# Exploring a nanobody against an Oleiphilus transcriptional regulator

The target is a transcriptional regulator from an unclassified Oleiphilus, or possibly one domain of it.

Target sequence: MSIEIPVYMMRRPETCRTLGKGRTAFYNDISKGLMTPGVAITSRTVAWPSDEVFAVMKARIAGKSEAELKELVQNLLERRELGEA

Starting nanobody, numbered sequentially along the chain: QVQLQESGGGLVQPGGSLTLSCAASGYTSSIKATGWFRQAPGKENEGVAAIEIRSGSTTYADSVKGRFTISRDNAKDTVYLRMNSLKPEDTAIYYCASSLYDSYHEFAYAYWGQGTQVTVSS

Computed backbone of the complex, before any changes:
């Protein structure tokens, strides 16, 4: 029997902890295309789909290059626009 | 995927003017907001100005209100930052960024340019 965790919206503190990043490093990753941007929850708050956070974490654990991480992030953003996320 | 390219940076004297351009290419129909950010040496990024594409609503940092104007040429997918009355404290690398959301939150910006240097000194 396997248990699958549903996708949930992860706020910045949990996202940073999951990725092992401080706030500034996390911001820099987003600006460099190494992480997806937050989804706007309100005009002043953001959150990240948990499956995206784990996908990036897994790619880093696997030793993916910056180019591969950017490609992953681009694919994740395309999924958001198509409503598949 | 959206690519952004800044241009128009340079060296200018205090009180001078520059206009920065941000040309967007790729899947630009997905962009909901475009903004300018800047990073001075030894400082964190700060938002300068933003424009929401659908509404045309603009937002400015207090330090640049009345001196800077953000505008957009929808036909060319280009956003401009007209900077007047420049001061030495405006010296920074200026980045344009675009968001898939109608948001002014810095973490909602997905696509970033490479930056263009603006230097204000006598």
């Amino acid at each position: 029997m396997s248990i699958e965790i549903p996708v949930y919206m992860m706020r910045r503190p949990e996202t940073c902890r999951t990725l092992g990043k401080g706030r500034t490093a996390f911001y820099n990753d987003i600006s460099k295309g190494l992480m997806t941007p937050g989804v706007a929850i309100t005009s002043r708050t953001v959150a990240w789909p948990s499956d995206e956070v784990f996908a990036v974490m897994k790619a880093r654990i696997a030793g993916k290059s910056e180019a591969e991480l950017k490609e992953l992030v681009q694919n994740l953003l395309e999924r958001r626009e198509l409503g598949e996320a | 995927q959206v690519q952004l390219q800044e241009s128009g940076g340079g060296l200018v004297q205090p009180g001078g003017s520059l206009t920065l351009s941000c040309a967007a290419s790729g899947y630009t129909s997905s962009i909901k907001a475009t903004g300018w950010f800047r990073q001075a040496p030894g400082k964190e990024n700060e938002g300068v100005a933003a424009i929401e594409i659908r509404s045309g609503s603009t937002t400015y940092a207090d330090s640049v209100k009345g001196r800077f104007t953000i505008s957009r040429d929808n036909a060319k997918d280009t956003v401009y930052l007209r900077m007047n009355s420049l001061k030495p404290e405006d010296t920074a690398i200026y980045y344009c960024a675009s968001s898939l959301y109608d948001s002014y939150h810095e973490f909602a910006y997905a696509y970033w340019g490479q930056g263009t240097q603006v230097t204000v000194s006598s």

All structures and outcomes here are computed predictions, unverified by measurement.

## L100->K

Q: Could L100->K, in the binder's CDR3 loop, give a tighter hold on the target?

A: No, the predicted hold is looser. L100 grazes target L77 and E81, and with lysine the binder has no reliable placement. A charge may be unwelcome beside the nonpolar L77. The starting nanobody remains the template, meaning the best design so far, on which each new design is built.

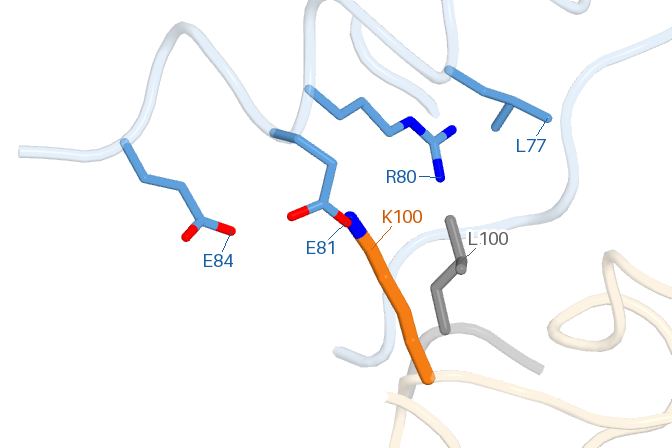
L100->K, with the old side chain gray, the new one orange, and target L77, R80, E81 and E84 blue. Throughout, dashed lines are the polar contacts of just the one model drawn; a bond that most other predictions lack is treated as absent in the text.

## L100->I/Y101->I

Q: True or false: L100->I/Y101->I strengthens binding.

A: False; predicted binding gets far weaker. Binder Y101 rests on target V39 and A40 and hydrogen-bonds to R80, a bond isoleucine's side chain cannot make. The complex becomes uncertain, though neither replacement can be blamed alone.

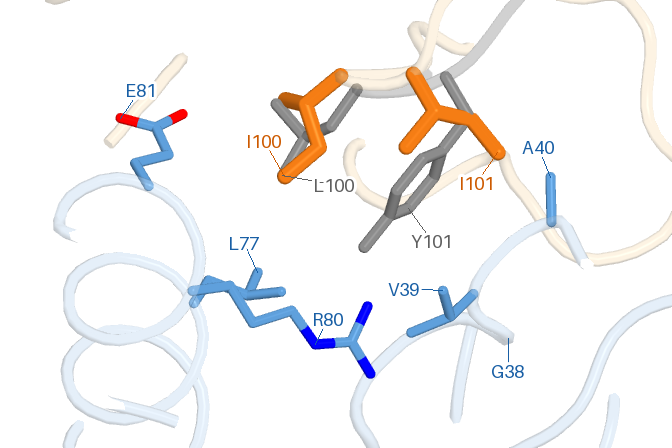
L100->I/Y101->I laid onto the template's pose, near target V39, A40, L77 and R80.

## Y101->F

Q: Does Y101->F reduce the binder's hold?

A: Yes, the modelled hold is greatly reduced. Phenylalanine keeps the ring but lacks the hydroxyl that bonds to target R80, and no convincing arrangement emerges. That polar tip appears important.

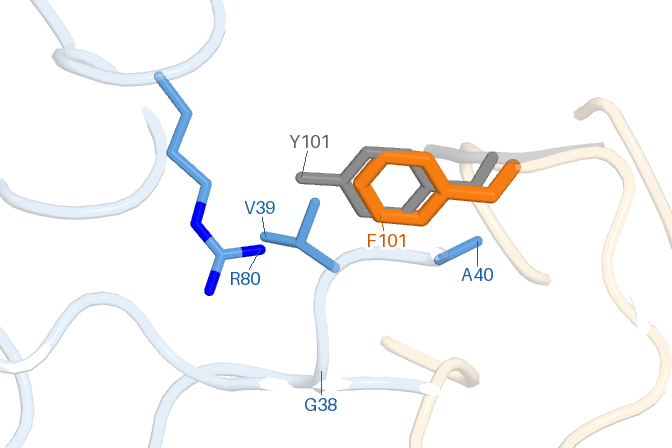
Y101->F beside target G38, V39, A40 and R80.

## A108->G

Q: Could A108->G tighten the binder's grip?

A: No, a looser grip is predicted. A108, in CDR3, brushes target P37, G38 and V46, while the glycine design cannot be placed with confidence. Such light contacts explain little, but glycine may make the loop too flexible.

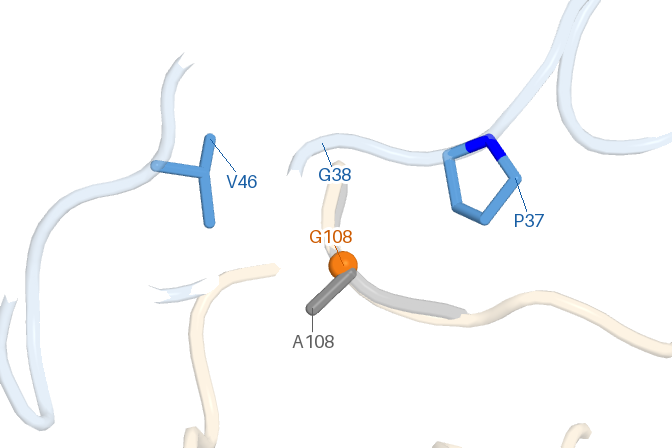
A108->G beside target P37, G38 and V46.

## F107->H/Y109->F

Q: True or false: F107->H/Y109->F in CDR3 improves binding.

A: False; computed binding falls sharply. Binder F107 nestles among target R12, R23, F26, Y27, I30 and W48, while binder Y109 skims I30 and P37. The new design finds no dependable fit. Polar histidine may suit that largely hydrophobic pocket poorly, but the effects of the replacements cannot be separated.

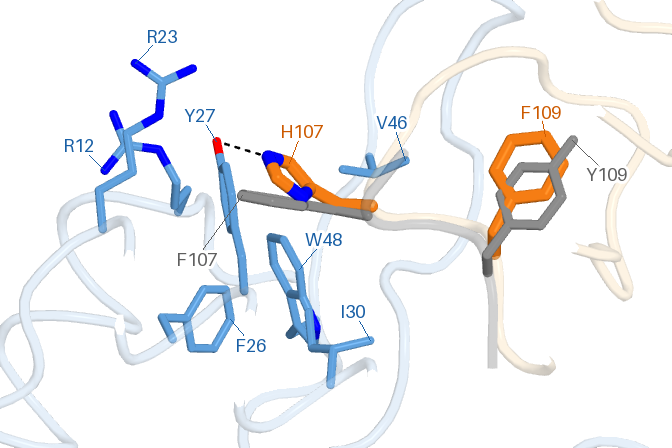
F107->H/Y109->F with target R12, R23, F26, Y27, I30 and W48.

## A108->V

Q: Does A108->V loosen the binder's hold?

A: Yes, a much looser hold is expected. Alanine's faint contacts with target P37, G38 and V46 give way to an unresolved interface. Since glycine also loses ground, this position may need a residue that is small without being floppy.

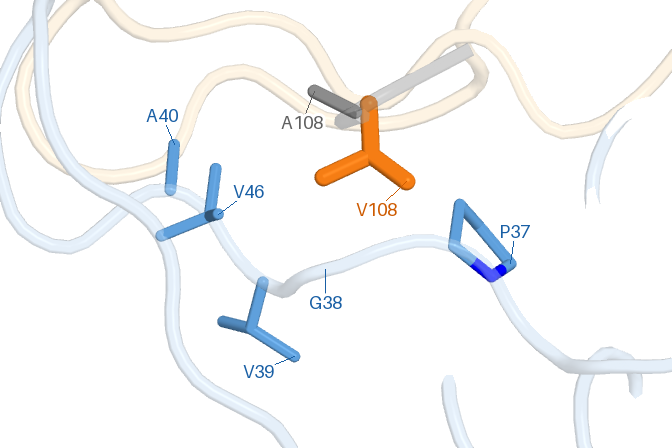
A108->V laid onto the template's pose, near target P37, G38 and V46.

## E106->K

Q: Could E106->K in CDR3 give a firmer hold?

A: No, the predicted hold stays similar, and the template keeps E106. Glutamate forms a salt bridge with target R23 and leans on Y27. Lysine keeps the Y27 contact but puts a positive charge near R23. Tolerance of this reversal suggests that the salt bridge adds little.

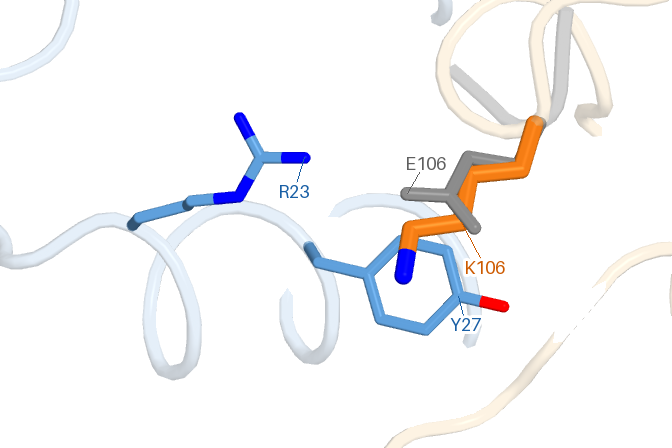
E106->K beside target R23 and Y27.

## Y109->I

Q: True or false: Y109->I strengthens binding.

A: False; modelled binding is much weaker. Binder Y109 only grazes target I30 and P37, yet isoleucine leaves the binding geometry in doubt. The contacts do not explain so large a loss; perhaps the ring supports the loop's shape.

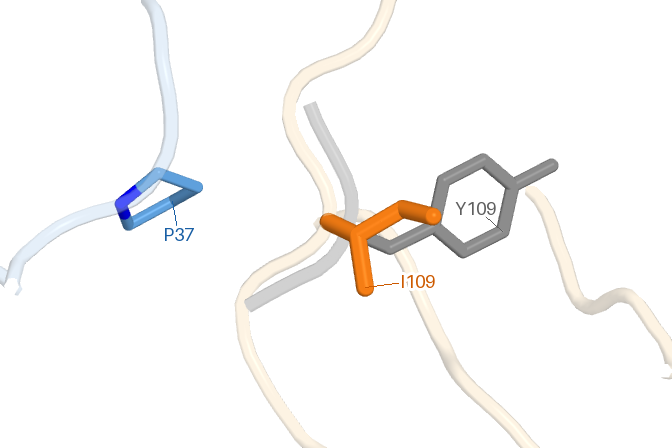
Y109->I laid onto the template's pose, near target P37.

## Y101->S

Q: Does Y101->S weaken the binder's grip?

A: Yes, the computed grip weakens. No trustworthy placement emerges, and serine is probably too short to cover target V39 and A40 or reach R80. It costs less than phenylalanine, consistent with a polar group being useful here.

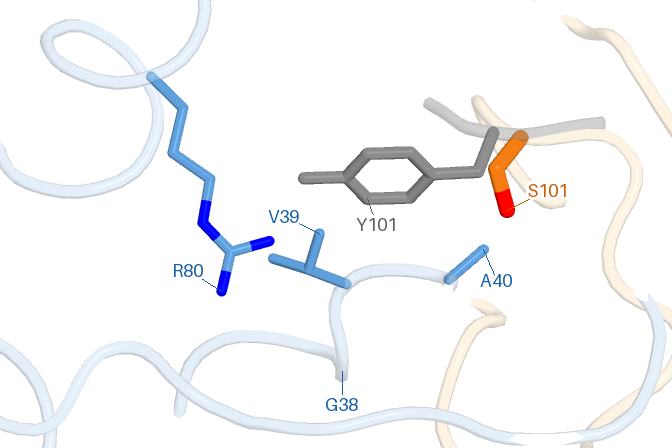
Y101->S beside target G38, V39, A40 and R80.

## H105->E

Q: Could H105->E in CDR3 tighten the hold?

A: No, the predicted hold is far looser. Histidine lies against target R44 and V46, whereas glutamate leaves the binder without a clear position. Although an acid might seem a natural partner for R44, the ring's packing may matter more.

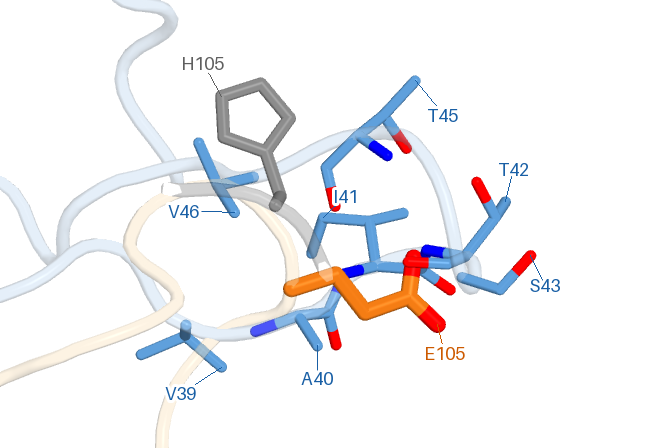
H105->E laid onto the template's pose, near target A40, S43, T45 and V46.

## E106->M

Q: True or false: E106->M strengthens binding.

A: True, predicted binding improves, and M106 enters the template. The salt bridge with target R23 disappears, while contact with target Y27 remains. A flexible, uncharged side chain plausibly suits that aromatic surface better than either glutamate or lysine.

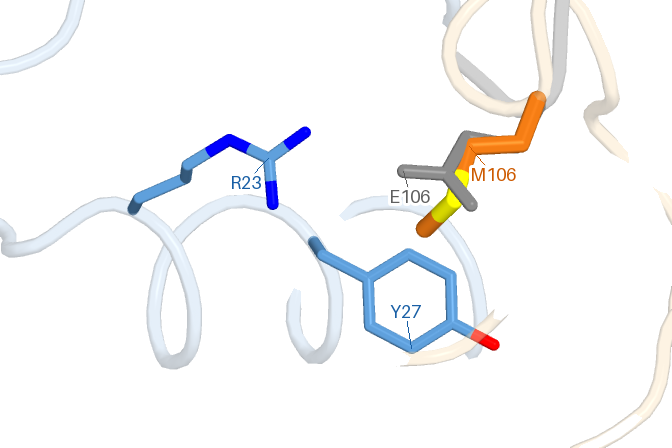
E106->M beside target R23 and Y27.

## S103->A

Q: Does S103->A in CDR3 reduce the hold?

A: Yes, the modelled hold is reduced, so the template keeps S103. Serine lightly meets target A40 and S43, while alanine makes no lasting contact. Elsewhere, binder H105 gains packing against target S43 and hydrogen bonds to the backbones of S43 and T45, but binder framework residue N45 loses its hydrogen bond to target Y27. This rearrangement may cost more than it returns.

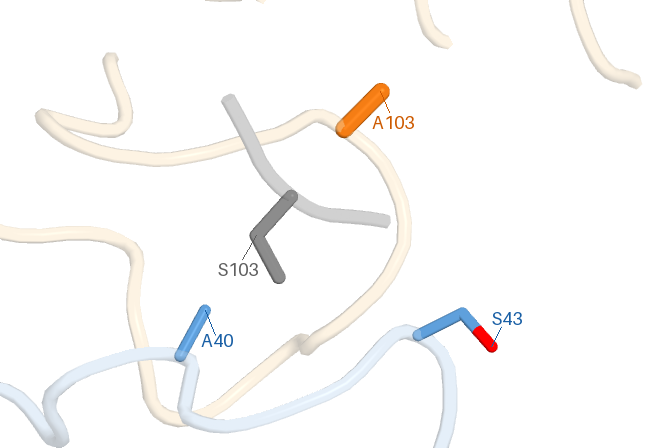
S103->A beside target A40 and S43.

## F107->L

Q: Could F107->L give the binder a tighter hold?

A: No, the expected hold stays similar, and F107 is retained. Leucine gives up target R23 and F26 but still meets R12, Y27, I30 and W48, and keeps the hydrogen bond between its backbone and that of G38. Hydrophobic bulk seems sufficient, even without a ring.

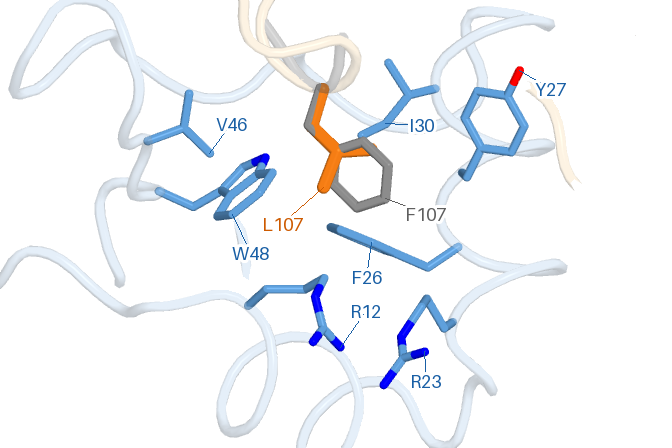
F107->L among target R12, R23, F26, Y27, I30 and W48.

## Y101->Q

Q: True or false: Y101->Q improves binding.

A: False; predicted binding gets weaker. Glutamine touches target V39 and hydrogen-bonds to the backbones of G38 and A40, but loses tyrosine's bond to R80 and its packing against A40. The new bonds apparently do not compensate.

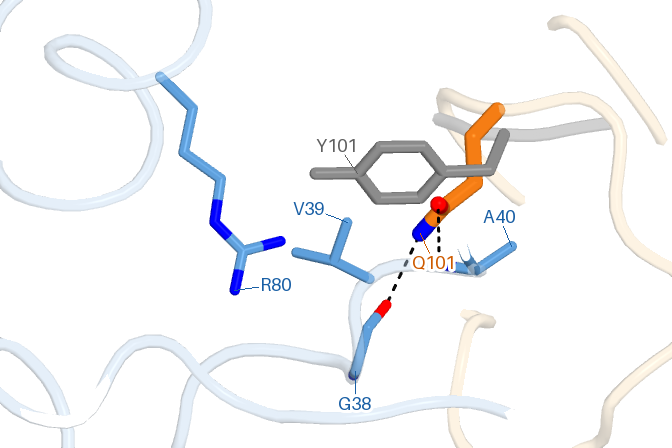
Y101->Q beside target G38, V39, A40 and R80.

## Y104->F

Q: Does Y104->F in CDR3 loosen the hold?

A: No, the computed hold becomes firmer, and F104 joins M106 in the template. Both residues make the same main-chain hydrogen bond with target S43, so the contacts do not explain the benefit of removing the hydroxyl.

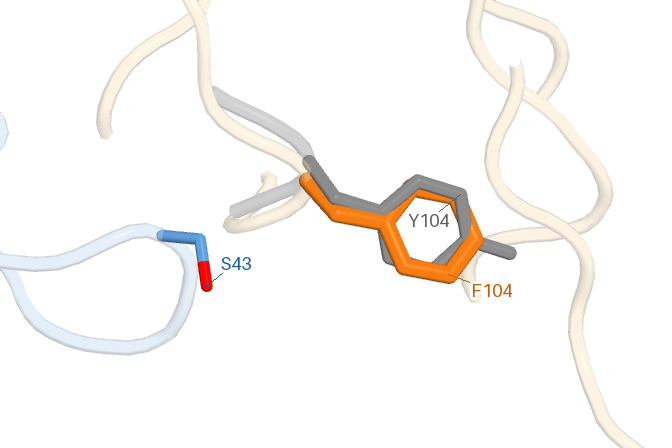
Y104->F beside target S43.

## L100->F/S103->A

Q: Could L100->F/S103->A tighten the binder's grip?

A: Yes, a tighter grip is predicted, and both replacements pass into the template. Where L100 only brushes target L77, the larger F100 settles against P37 and L77. Binder position 103 stays in faint contact with target A40 and S43. Since S103->A alone is unfavorable on an earlier template, the added hydrophobic packing is the likelier source of the gain, though F100 is never tested alone.

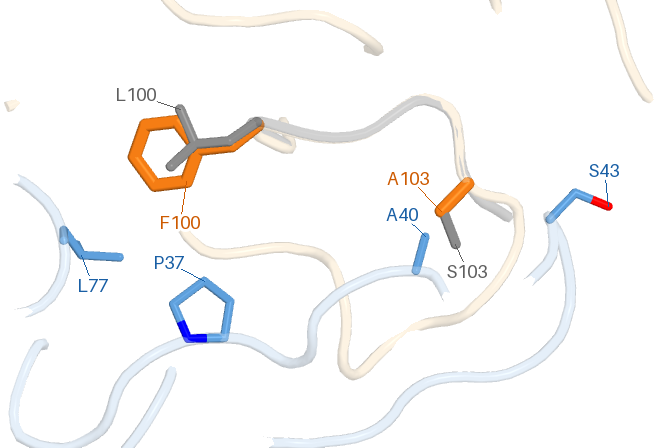
L100->F/S103->A with target P37, A40, S43 and L77.

## F104->Y/M106->P

Q: True or false: F104->Y/M106->P strengthens binding.

A: False; modelled binding drops steeply. In the template, F104 bonds to the backbone of target S43 and rests on R44, whereas Y104 merely skims S43. P106 keeps little of methionine's contact with target Y27. Binder N45 now meets Y27, but binder F100 loses target P37. Proline may distort the loop, although restoring tyrosine probably contributes too.

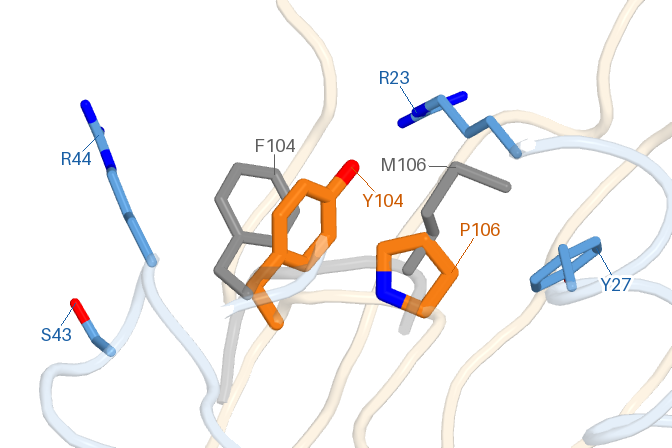
F104->Y/M106->P with target R23, Y27, S43 and R44.

## S30->F

Q: Does S30->F, in the binder's CDR1 loop, reduce the hold?

A: No, the predicted hold is essentially unaffected, and the template keeps S30. Serine grazes target E81, while phenylalanine lies against G83. This contact near the end of the target chain seems to add little.

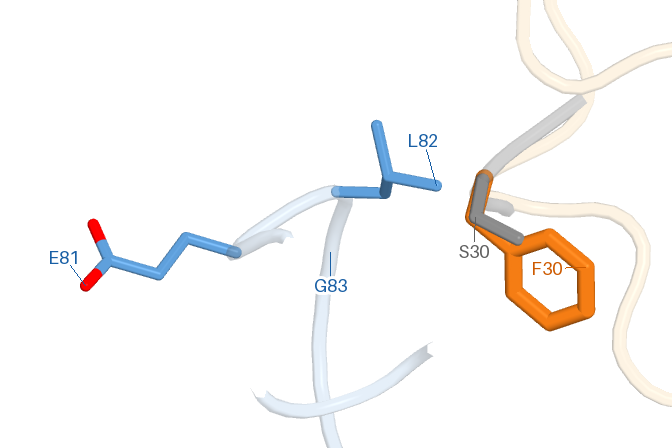
S30->F beside target E81, L82 and G83.

## F107->Y

Q: Could F107->Y give the binder a firmer hold?

A: No, the computed hold is looser. Tyrosine keeps the backbone bond with target G38 and contacts with R12, Y27 and W48, but trades R23, F26 and I30 for V46. Its hydroxyl may shift the ring within a pocket that accepts nonpolar phenylalanine or leucine.

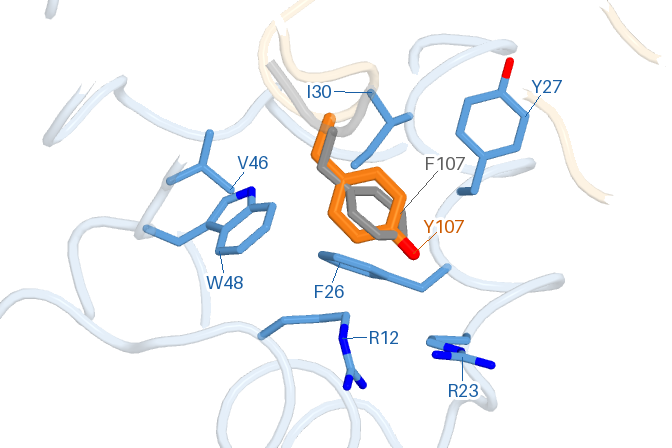
F107->Y among target R12, R23, F26, Y27, I30, V46 and W48.

## What this target wants from a binder

The best design carries L100->F/S103->A/Y104->F/E106->M. It has a confidently modelled interface and is predicted to bind far better than the starting nanobody.

Final sequence: QVQLQESGGGLVQPGGSLTLSCAASGYTSSIKATGWFRQAPGKENEGVAAIEIRSGSTTYADSVKGRFTISRDNAKDTVYLRMNSLKPEDTAIYYCASSFYDAFHMFAYAYWGQGTQVTVSS

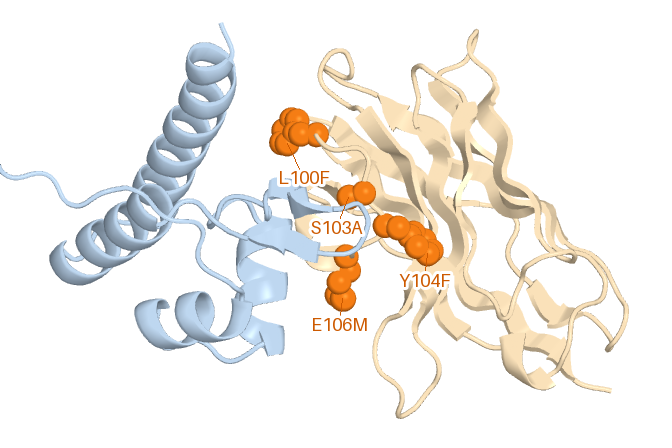
The final complex, with the target pale blue, the binder pale orange and side chains that differ from the start as orange spheres.

CDR3 carries most of the modelled interface. The predictions favor a nonpolar anchor, phenylalanine or leucine, at binder position 107, in the pocket around target Y27, I30 and W48. At binder position 101 they favor tyrosine, which both covers target V39 and A40 and bonds to R80.

Around these, they favor binder H105 against target R44 and V46, M106 against target Y27, F104 beside target S43 and R44, and probably F100 against target P37 and L77. Binder A110 meets target P37 and framework W112 meets target Y27 and S31, though neither is varied.

The predictions also favor keeping binder A108 and Y109 despite their light contacts. On the binder, they argue against lysine at 100, glutamate at 105, a polar ring at 107, losing the tyrosine at 101, and probably proline at 106.